Interviewer: The target is a DUF3809 domain-containing protein from Deinococcus, possibly just one domain of it: MILEAQQSFSLTHPHGQAAALAFVRDPSLALSRVRFLRGLAGNAEGVRGELIVPVPVLGEVDLPFFSLLQVTPDGATLTPQLISGERAWVEVSGTASADSTGLISFHFHFVAHLATPEAEGWGGAAFEKMVRAAAGRTLERVARELPQGIGAAVAAETAQ

The starting design is a 78-residue minibinder: QRSRFRLRRDLSSEELIAIMRSTAEEAIEENGVLSDRVFRRAFRELVRRLEEEGVEVTEEYLIALSFVFHDMMEEAAQ

Backbone model:
């Protein structure tokens, strides 16, 4: 089973473009206050951690991820890597670009894998569509917390 | 650990959805609200009804059912 969600938003770093660029180029810091992300560890190569999805019958499920970091002229990107040997994982893609005023434009794309890929089709096309819609809404509800979490990380950094 | 979904006979989408919807609506009518406790009880009853139809409910199937069934219960509770 695959769940997908996207989240796009903007926020302004109060200390301007140079601070905004430094912020987005350190994803373990920038994501450190996002409540549905845990166990973040980062270096020059990228960021890894776990994304938490509430599954109604199972409760909270931890999905590991690893995303490569690329520094760009106006920000940074995250490119997901396959998690070998895991039955459940998440792909975390992201872009962030900062302008001359310190305004940062974010776009995130999440692709969560929750079940064995060898399960045969069942319930027909109508039910499969309902599953994708319901599961997608769950991940979208989780992803809507990104602006608040990243905003909290900006606030914490600027409070020094 | 792998489990396979097996049907004694194929349920149509319409049959599956009807069982889920009636189970969700009955649970909300009886309890008046949606809570974790009400959801877990209703979901166990759903699995029981599916097993009566000859459906072997595997872990992957439970996850898929739980997403849709929870949405149906939210709708019924409005």
């Amino acid at each position: 089973m695959i769940l997908e969600a996207q989240q796009s938003f903007s926020l302004t770093h109060p200390h301007g473009q140079a601070a905004a660029l430094a912020f987005v180029r350190d994803p373990s810091l920038a994501l450190s206050r996002v409540r549905f992300l845990r166990g973040l560890a980062g270096n020059a190569e990228g960021v890894r951690g776990e994304l938490i999805v509430p599954v109604p019958v199972l409760g909270e499920v931890d999905l590991p991820f690893f995303s490569l970091l690329q520094v760009t002229p106006d920000g940074a990107t995250l490119t997901p890597q396959l998690i070998s040997g895991e039955r459940a994982w998440v792909e975390v893609s992201g872009t962030a670009s900062a302008d001359s005023t310190g305004l940062i434009s974010f776009h995130f794309h999440f692709v969560a894998h929750l079940a064995t890929p060898e399960a045969e089709g069942w319930g027909g096309a109508a039910f499969e569509k309902m599953v994708r819609a319901a599961a997608g809404r769950t991940l979208e509800r989780v992803a809507r917390e990104l602006p608040q979490g990243i905003g909290a990380a900006v606030a914490a950094e600027t409070a020094q | 650990q792998r489990s396979r979904f097996r049907l004694r006979r194929d349920l149509s989408s319409e049959e599956l959805i009807a069982i889920m919807r009636s189970t969700a609506e009955e649970a909300i009518e009886e309890n008046g609200v949606l809570s974790d406790r009400v959801f877990r009880r209703a979901f166990r009853e759903l699995v029981r009804r599916l097993e009566e139809e000859g459906v072997e409910v595997t872990e992957e199937y439970l996850i898929a059912l739980s997403f849709v069934f929870h949405d149906m219960m939210e709708e019924a509770a409005q």

Where do they meet?

Designer: The binder's first and third helices lie against a target helix bearing Phe127, Met130 and Val131, beside a loop containing Trp122. Its second and third helices meet the target's hydrophobic stretch from Val55 to Leu58. All structures and binding changes here are computed, with no measurement to confirm them.

Interviewer: The first round is Q1R+F5I+L65H. Would it bind better or worse than the start?

Designer: Far worse, by prediction, with no reliable placement on the target. Binder Gln1 has no lasting contact, but Phe5 rests on target Trp122 and Leu65 on target Phe127. Shrinking one hydrophobic group and making the other polar could both hurt. The start remains the incumbent.

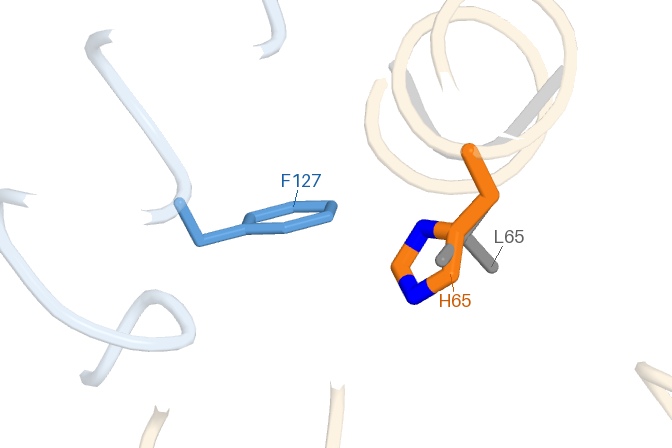
L65H beside target Phe127, with the old side chain gray, the new one orange and target residues blue. These views use one predicted model apiece and draw its polar contacts as dashes; the text follows the consensus of the predictions, so the two can differ.

Interviewer: How does Y61F stack up against the incumbent?

Designer: Ahead in predicted binding. On the binder's third helix, Tyr61 touches target Trp122, while Phe61 reaches target Phe127 as well. Losing the hydroxyl probably lets the ring settle into these aromatic surroundings. This becomes the incumbent.

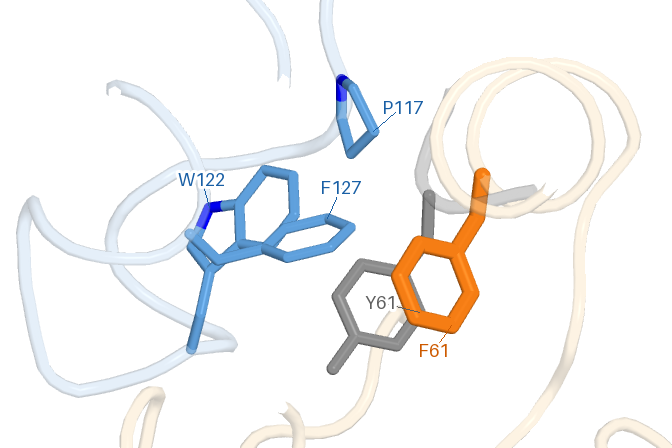
Y61F with target Pro117, Trp122 and Phe127.

Interviewer: What is the predicted effect of L7S+L65Y+H70V?

Designer: Strongly negative. Binder position 7 still grazes target Gly121, while 65 and 70 keep target Phe127 and Pro56, respectively. However, binder Phe61 loses target Phe127. The bulkier Tyr65 may crowd it, though no swap is isolated.

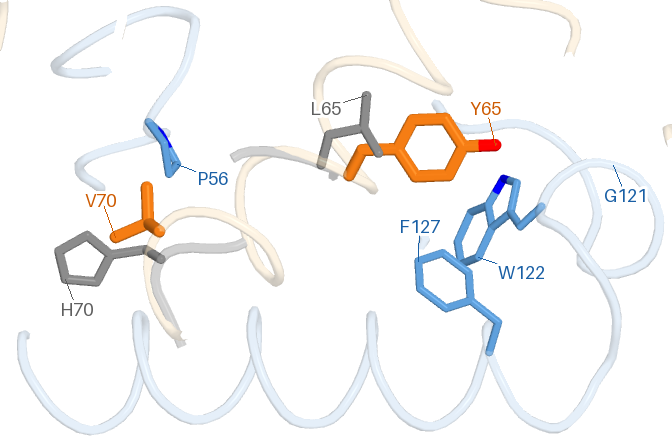
L65Y+H70V with target Pro56, Trp122 and Phe127.

Interviewer: Does R8S improve binding?

Designer: No, predicted binding is on a par. Neither arginine nor serine at this binder loop position keeps a contact with the target. The incumbent stays.

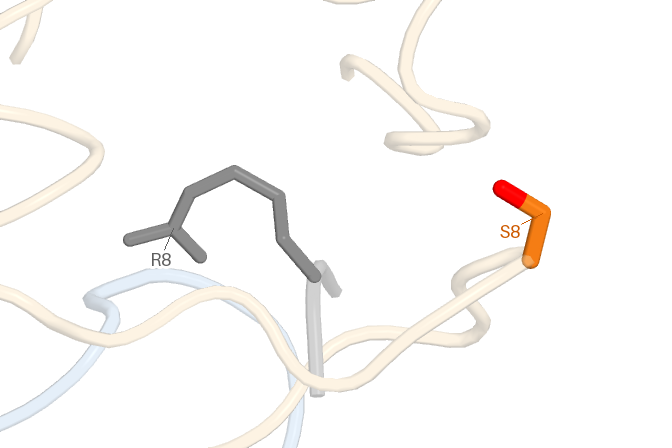
R8S, with the old binder laid onto the new pose and no target residue near enough to draw.

Interviewer: Would R8S+M20F+S66G bind better or worse?

Designer: Far worse, the prediction says. Binder Ser66 hydrogen-bonds to the backbone of target Pro56 and touches target Leu58. Glycine loses that bond, only skims the surface and tends to loosen helices. Binder Phe20 meets target Phe127 as methionine does, but may be too bulky. Since R8S alone looks neutral, suspicion falls on these two.

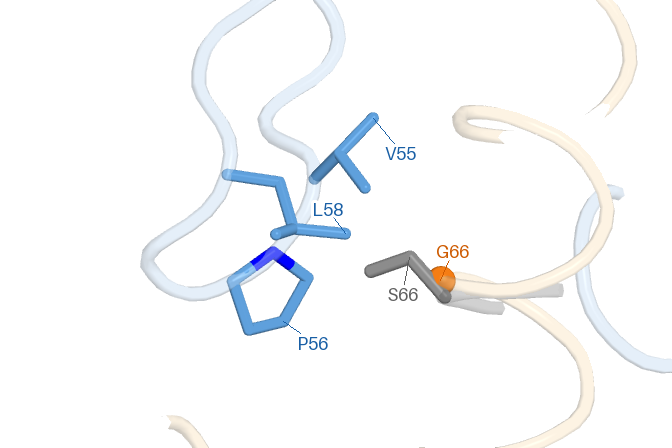
S66G with target Val55, Pro56 and Leu58.

Interviewer: How does M20I+H70S stack up?

Designer: Behind in predicted binding. Binder Ile20 retains target Phe127, but Ser70 only brushes target Pro56, which binder Phe67 loses altogether. Branched isoleucine may fit less well than flexible methionine, though this round cannot separate the swaps.

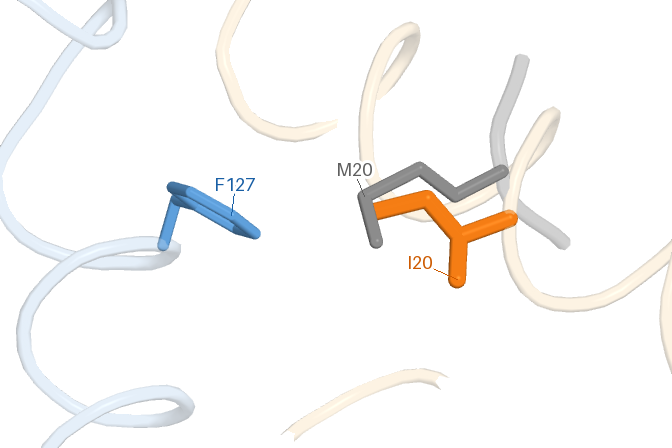
M20I beside target Phe127.

Interviewer: What is the effect of D10V+L11I?

Designer: Positive, as modelled. In the binder loop before the first helix, Asp10 has no steady partner, whereas Val10 lies against target Gly121. Binder Leu11 just grazes the target, while Ile11 forms a backbone-to-backbone hydrogen bond with target Gly123. Both new side chains branch near the backbone, which may favor an extended shape alongside the target loop. The pair joins the incumbent.

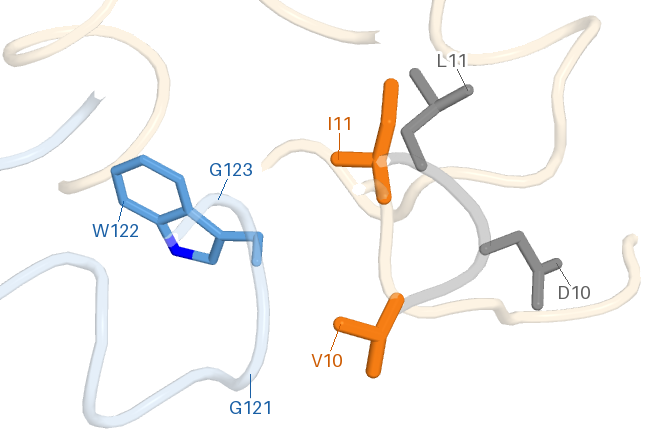
D10V+L11I with target Gly121, Trp122 and Gly123.

Interviewer: Does H70S alone improve binding?

Designer: No, it is predicted to be about the same. Histidine and serine both touch target Pro56, so the ring seems dispensable. That points toward M20I in the earlier pair, although the background has since changed. The incumbent keeps His70.

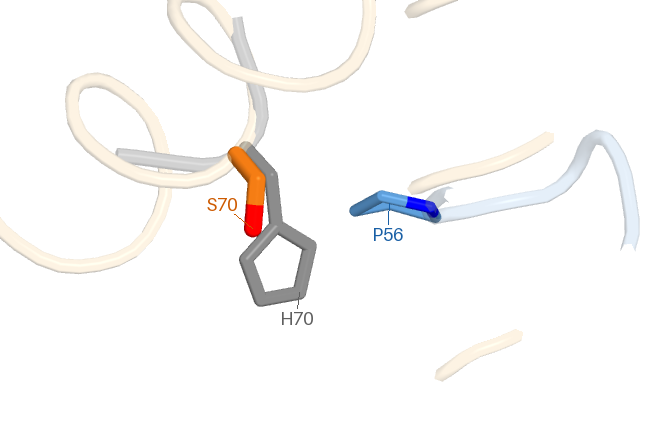
H70S beside target Pro56.

Interviewer: Would I17Q bind better or worse?

Designer: Far worse, by prediction. On the binder's first helix, both residues touch target Met130, but glutamine brings a polar amide to a greasy partner, a likely mismatch. Binder Ser13 also loses target Ala126, and binder Phe39 and Arg40 lose target Val57, although other contacts form nearby.

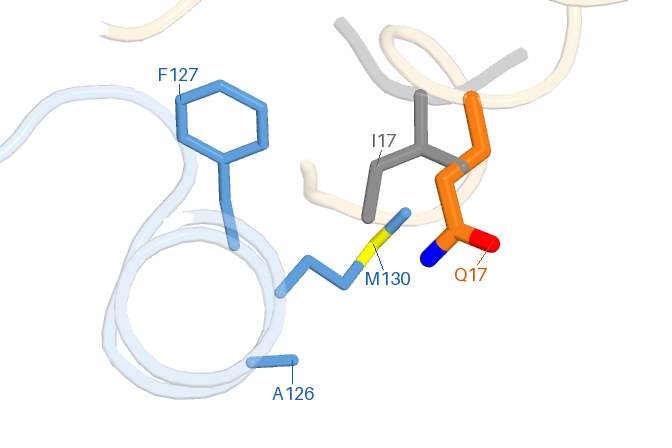
I17Q with target Ala126, Phe127 and Met130.

Interviewer: How does I17M+F61Y+F67M stack up?

Designer: Far behind in the prediction, which yields no dependable complex. The swaps alter binder Ile17 at target Met130, restore the hydroxyl at binder position 61, and remove the ring of binder Phe67 from among target Val55, Pro56, Ala135 and Thr138. Tyrosine has already fared worse at 61, but all three may contribute.

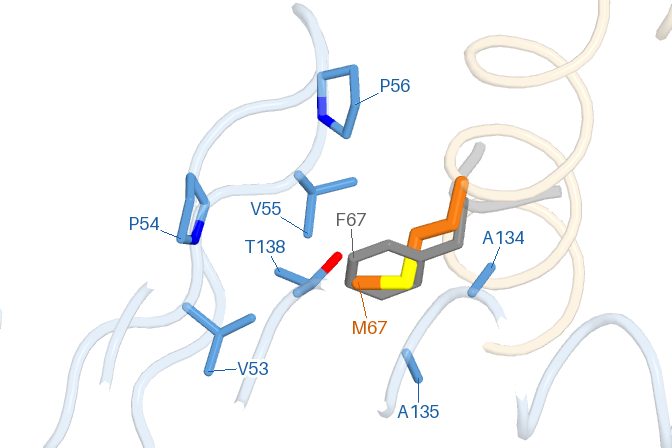
F67M with target Val55, Pro56, Ala135 and Thr138.

Interviewer: What is the predicted effect of S13T+E60P+S66R?

Designer: Strongly negative, and the binder's placement is uncertain. Binder Ser13 and Ser66 hydrogen-bond to the target backbone at Phe127 and Pro56, respectively, where larger side chains may not fit. Binder Glu60 forms a salt bridge with target Arg87, which proline cannot make. The blame cannot be divided.

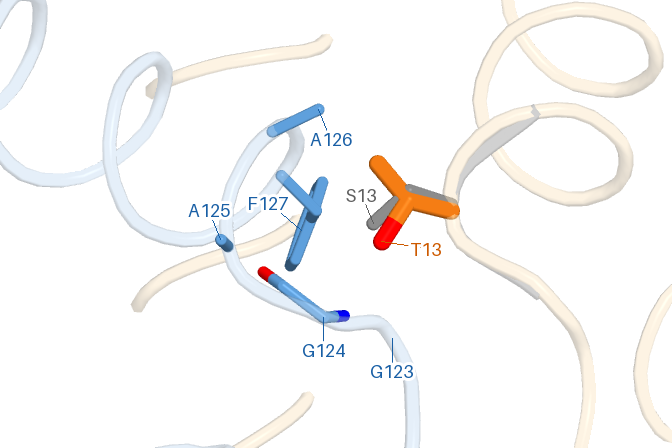
S13T, with the variant laid onto the earlier design's pose, beside target Gly123 through Phe127.

Interviewer: Does L16F+R21W+F67Y improve binding?

Designer: No, predicted binding falls sharply. Binder Phe16 adds target Gly123 to leucine's contact with Phe127, and binder Tyr67 keeps its neighbors while adding a hydrogen bond to the backbone of target Pro54. Binder Trp21 loses arginine's faint touch on target Met130. The pose shifts, and binder Ser13 loses its hold on the target helix. Extra bulk may be displacing the binder.

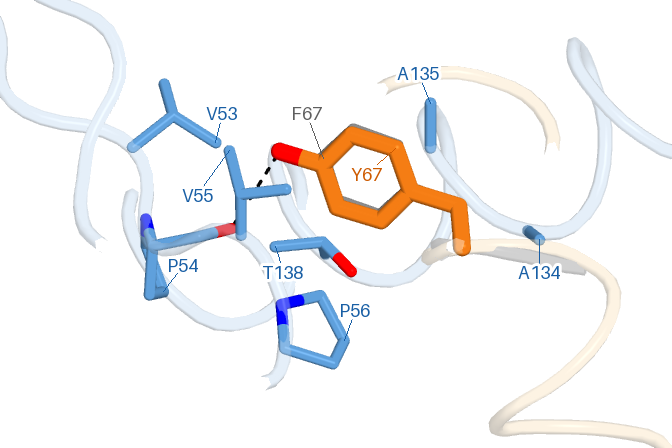
F67Y with target Pro54, Val55, Pro56, Ala135 and Thr138.

Interviewer: Would T58I+A64L+V68A bind better or worse?

Designer: Neither; the prediction is about the same. Binder Ile58 gains target Pro117, and binder Leu64 adds target Met1 and Thr116. Meanwhile, shrinking binder Val68 gives up target Phe127 and Met130, leaving Val131. Gains and losses may cancel, and the incumbent stays.

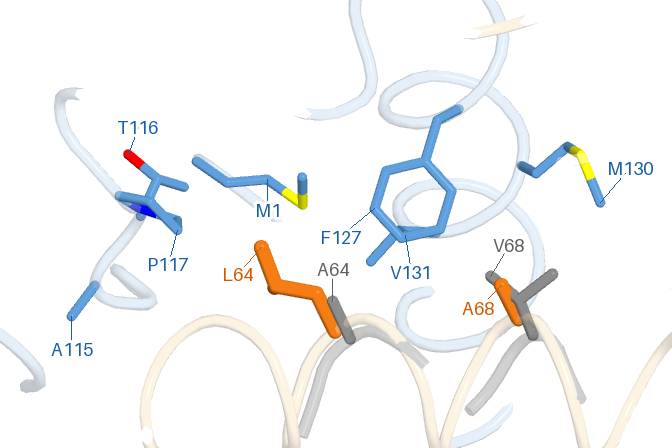
A64L+V68A with target Met1, Thr116, Phe127, Met130 and Val131.

Interviewer: How does I17Y+F39R+F61H stack up?

Designer: Behind in predicted binding. Binder Tyr17 hardly reaches target Met130, and binder Arg39 loses target Pro56 and only skims Val57. Binder His61 keeps target Trp122 but trades Phe127 for Pro117. Each swap puts a more polar group against hydrophobic surface, which plausibly outweighs new contacts elsewhere.

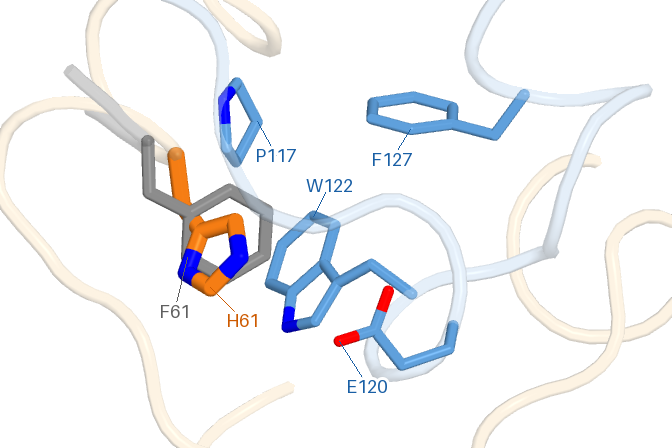
F61H with target Pro117, Glu120, Trp122 and Phe127.

Interviewer: What is the effect of R8S+F39L+H70S?

Designer: Positive, by prediction. Binder Ser8 remains uninvolved and Ser70 keeps target Pro56. On the binder's second helix, Leu39 gives up Pro56 but holds target Val57, which gains a contact from binder Phe43 and a backbone hydrogen bond from binder Arg40. The smaller leucine may let that helix sit closer. The other swaps each look neutral alone, so F39L is the likely contributor, though it is never tried alone. All three join the incumbent.

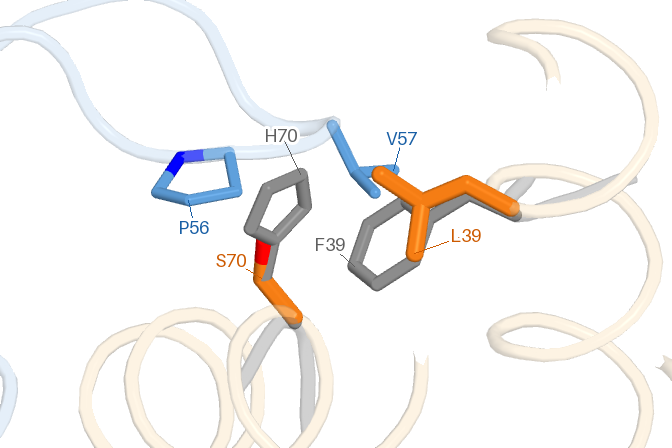
F39L+H70S with target Pro56 and Val57.

Interviewer: Does E30A improve binding?

Designer: No, predicted binding is level. This position on the binder's first helix has no lasting target contact with either residue, so Glu30 stays.

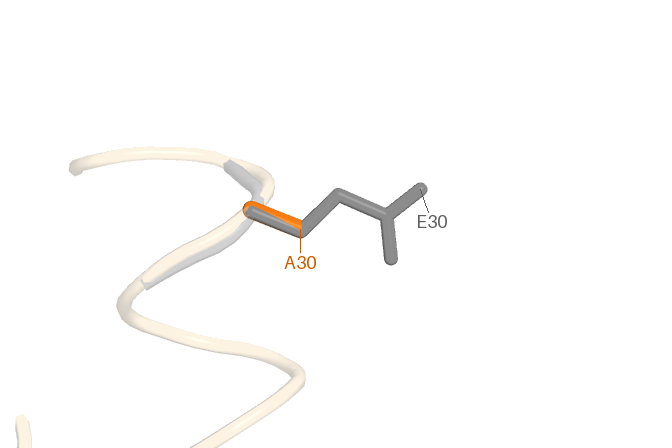
E30A, with no target residue near enough to draw.

Interviewer: Which design comes out best overall?

Designer: The one carrying R8S+D10V+L11I+F39L+Y61F+H70S, predicted to bind far better than the start, with a confidently modelled interface: QRSRFRLSRVISSEELIAIMRSTAEEAIEENGVLSDRVLRRAFRELVRRLEEEGVEVTEEFLIALSFVFSDMMEEAAQ

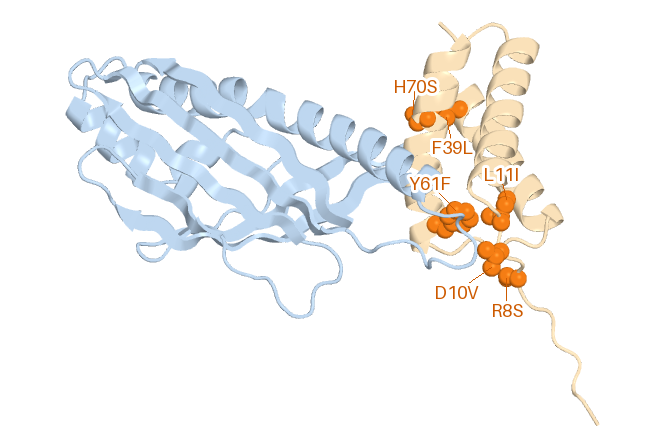
The final complex, with the target pale blue, the binder pale orange and side chains that differ from the start as orange spheres.

Interviewer: What does this target want from a binder?

Designer: The predictions favor a hydrophobic core around target Phe127, supplied by binder Leu16, Met20, Phe61, Ala64, Leu65 and Val68. Phenylalanine outdoes tyrosine at 61, and isoleucine far outdoes glutamine at 17, facing target Met130. Binder Phe67 spans target Val55, Pro56, Ala135 and Thr138, while Leu39 and Phe43 cover target Val57.

Around that core, they favor small binder serines at 13 and 66 and Arg40 for hydrogen bonds to the target backbone, and branched residues at 10 and 11 beside the target's glycine-rich loop. The best design also pairs binder Glu60 and Asp71 with target Arg87 and Arg137. Binder positions 8, 30 and 70 tolerate a smaller residue.

The predictions argue against polar groups on the hydrophobic patches and, less certainly because those swaps come in groups, against added bulk at binder positions 16, 20, 65 and 67 or replacing the serines at 13 and 66.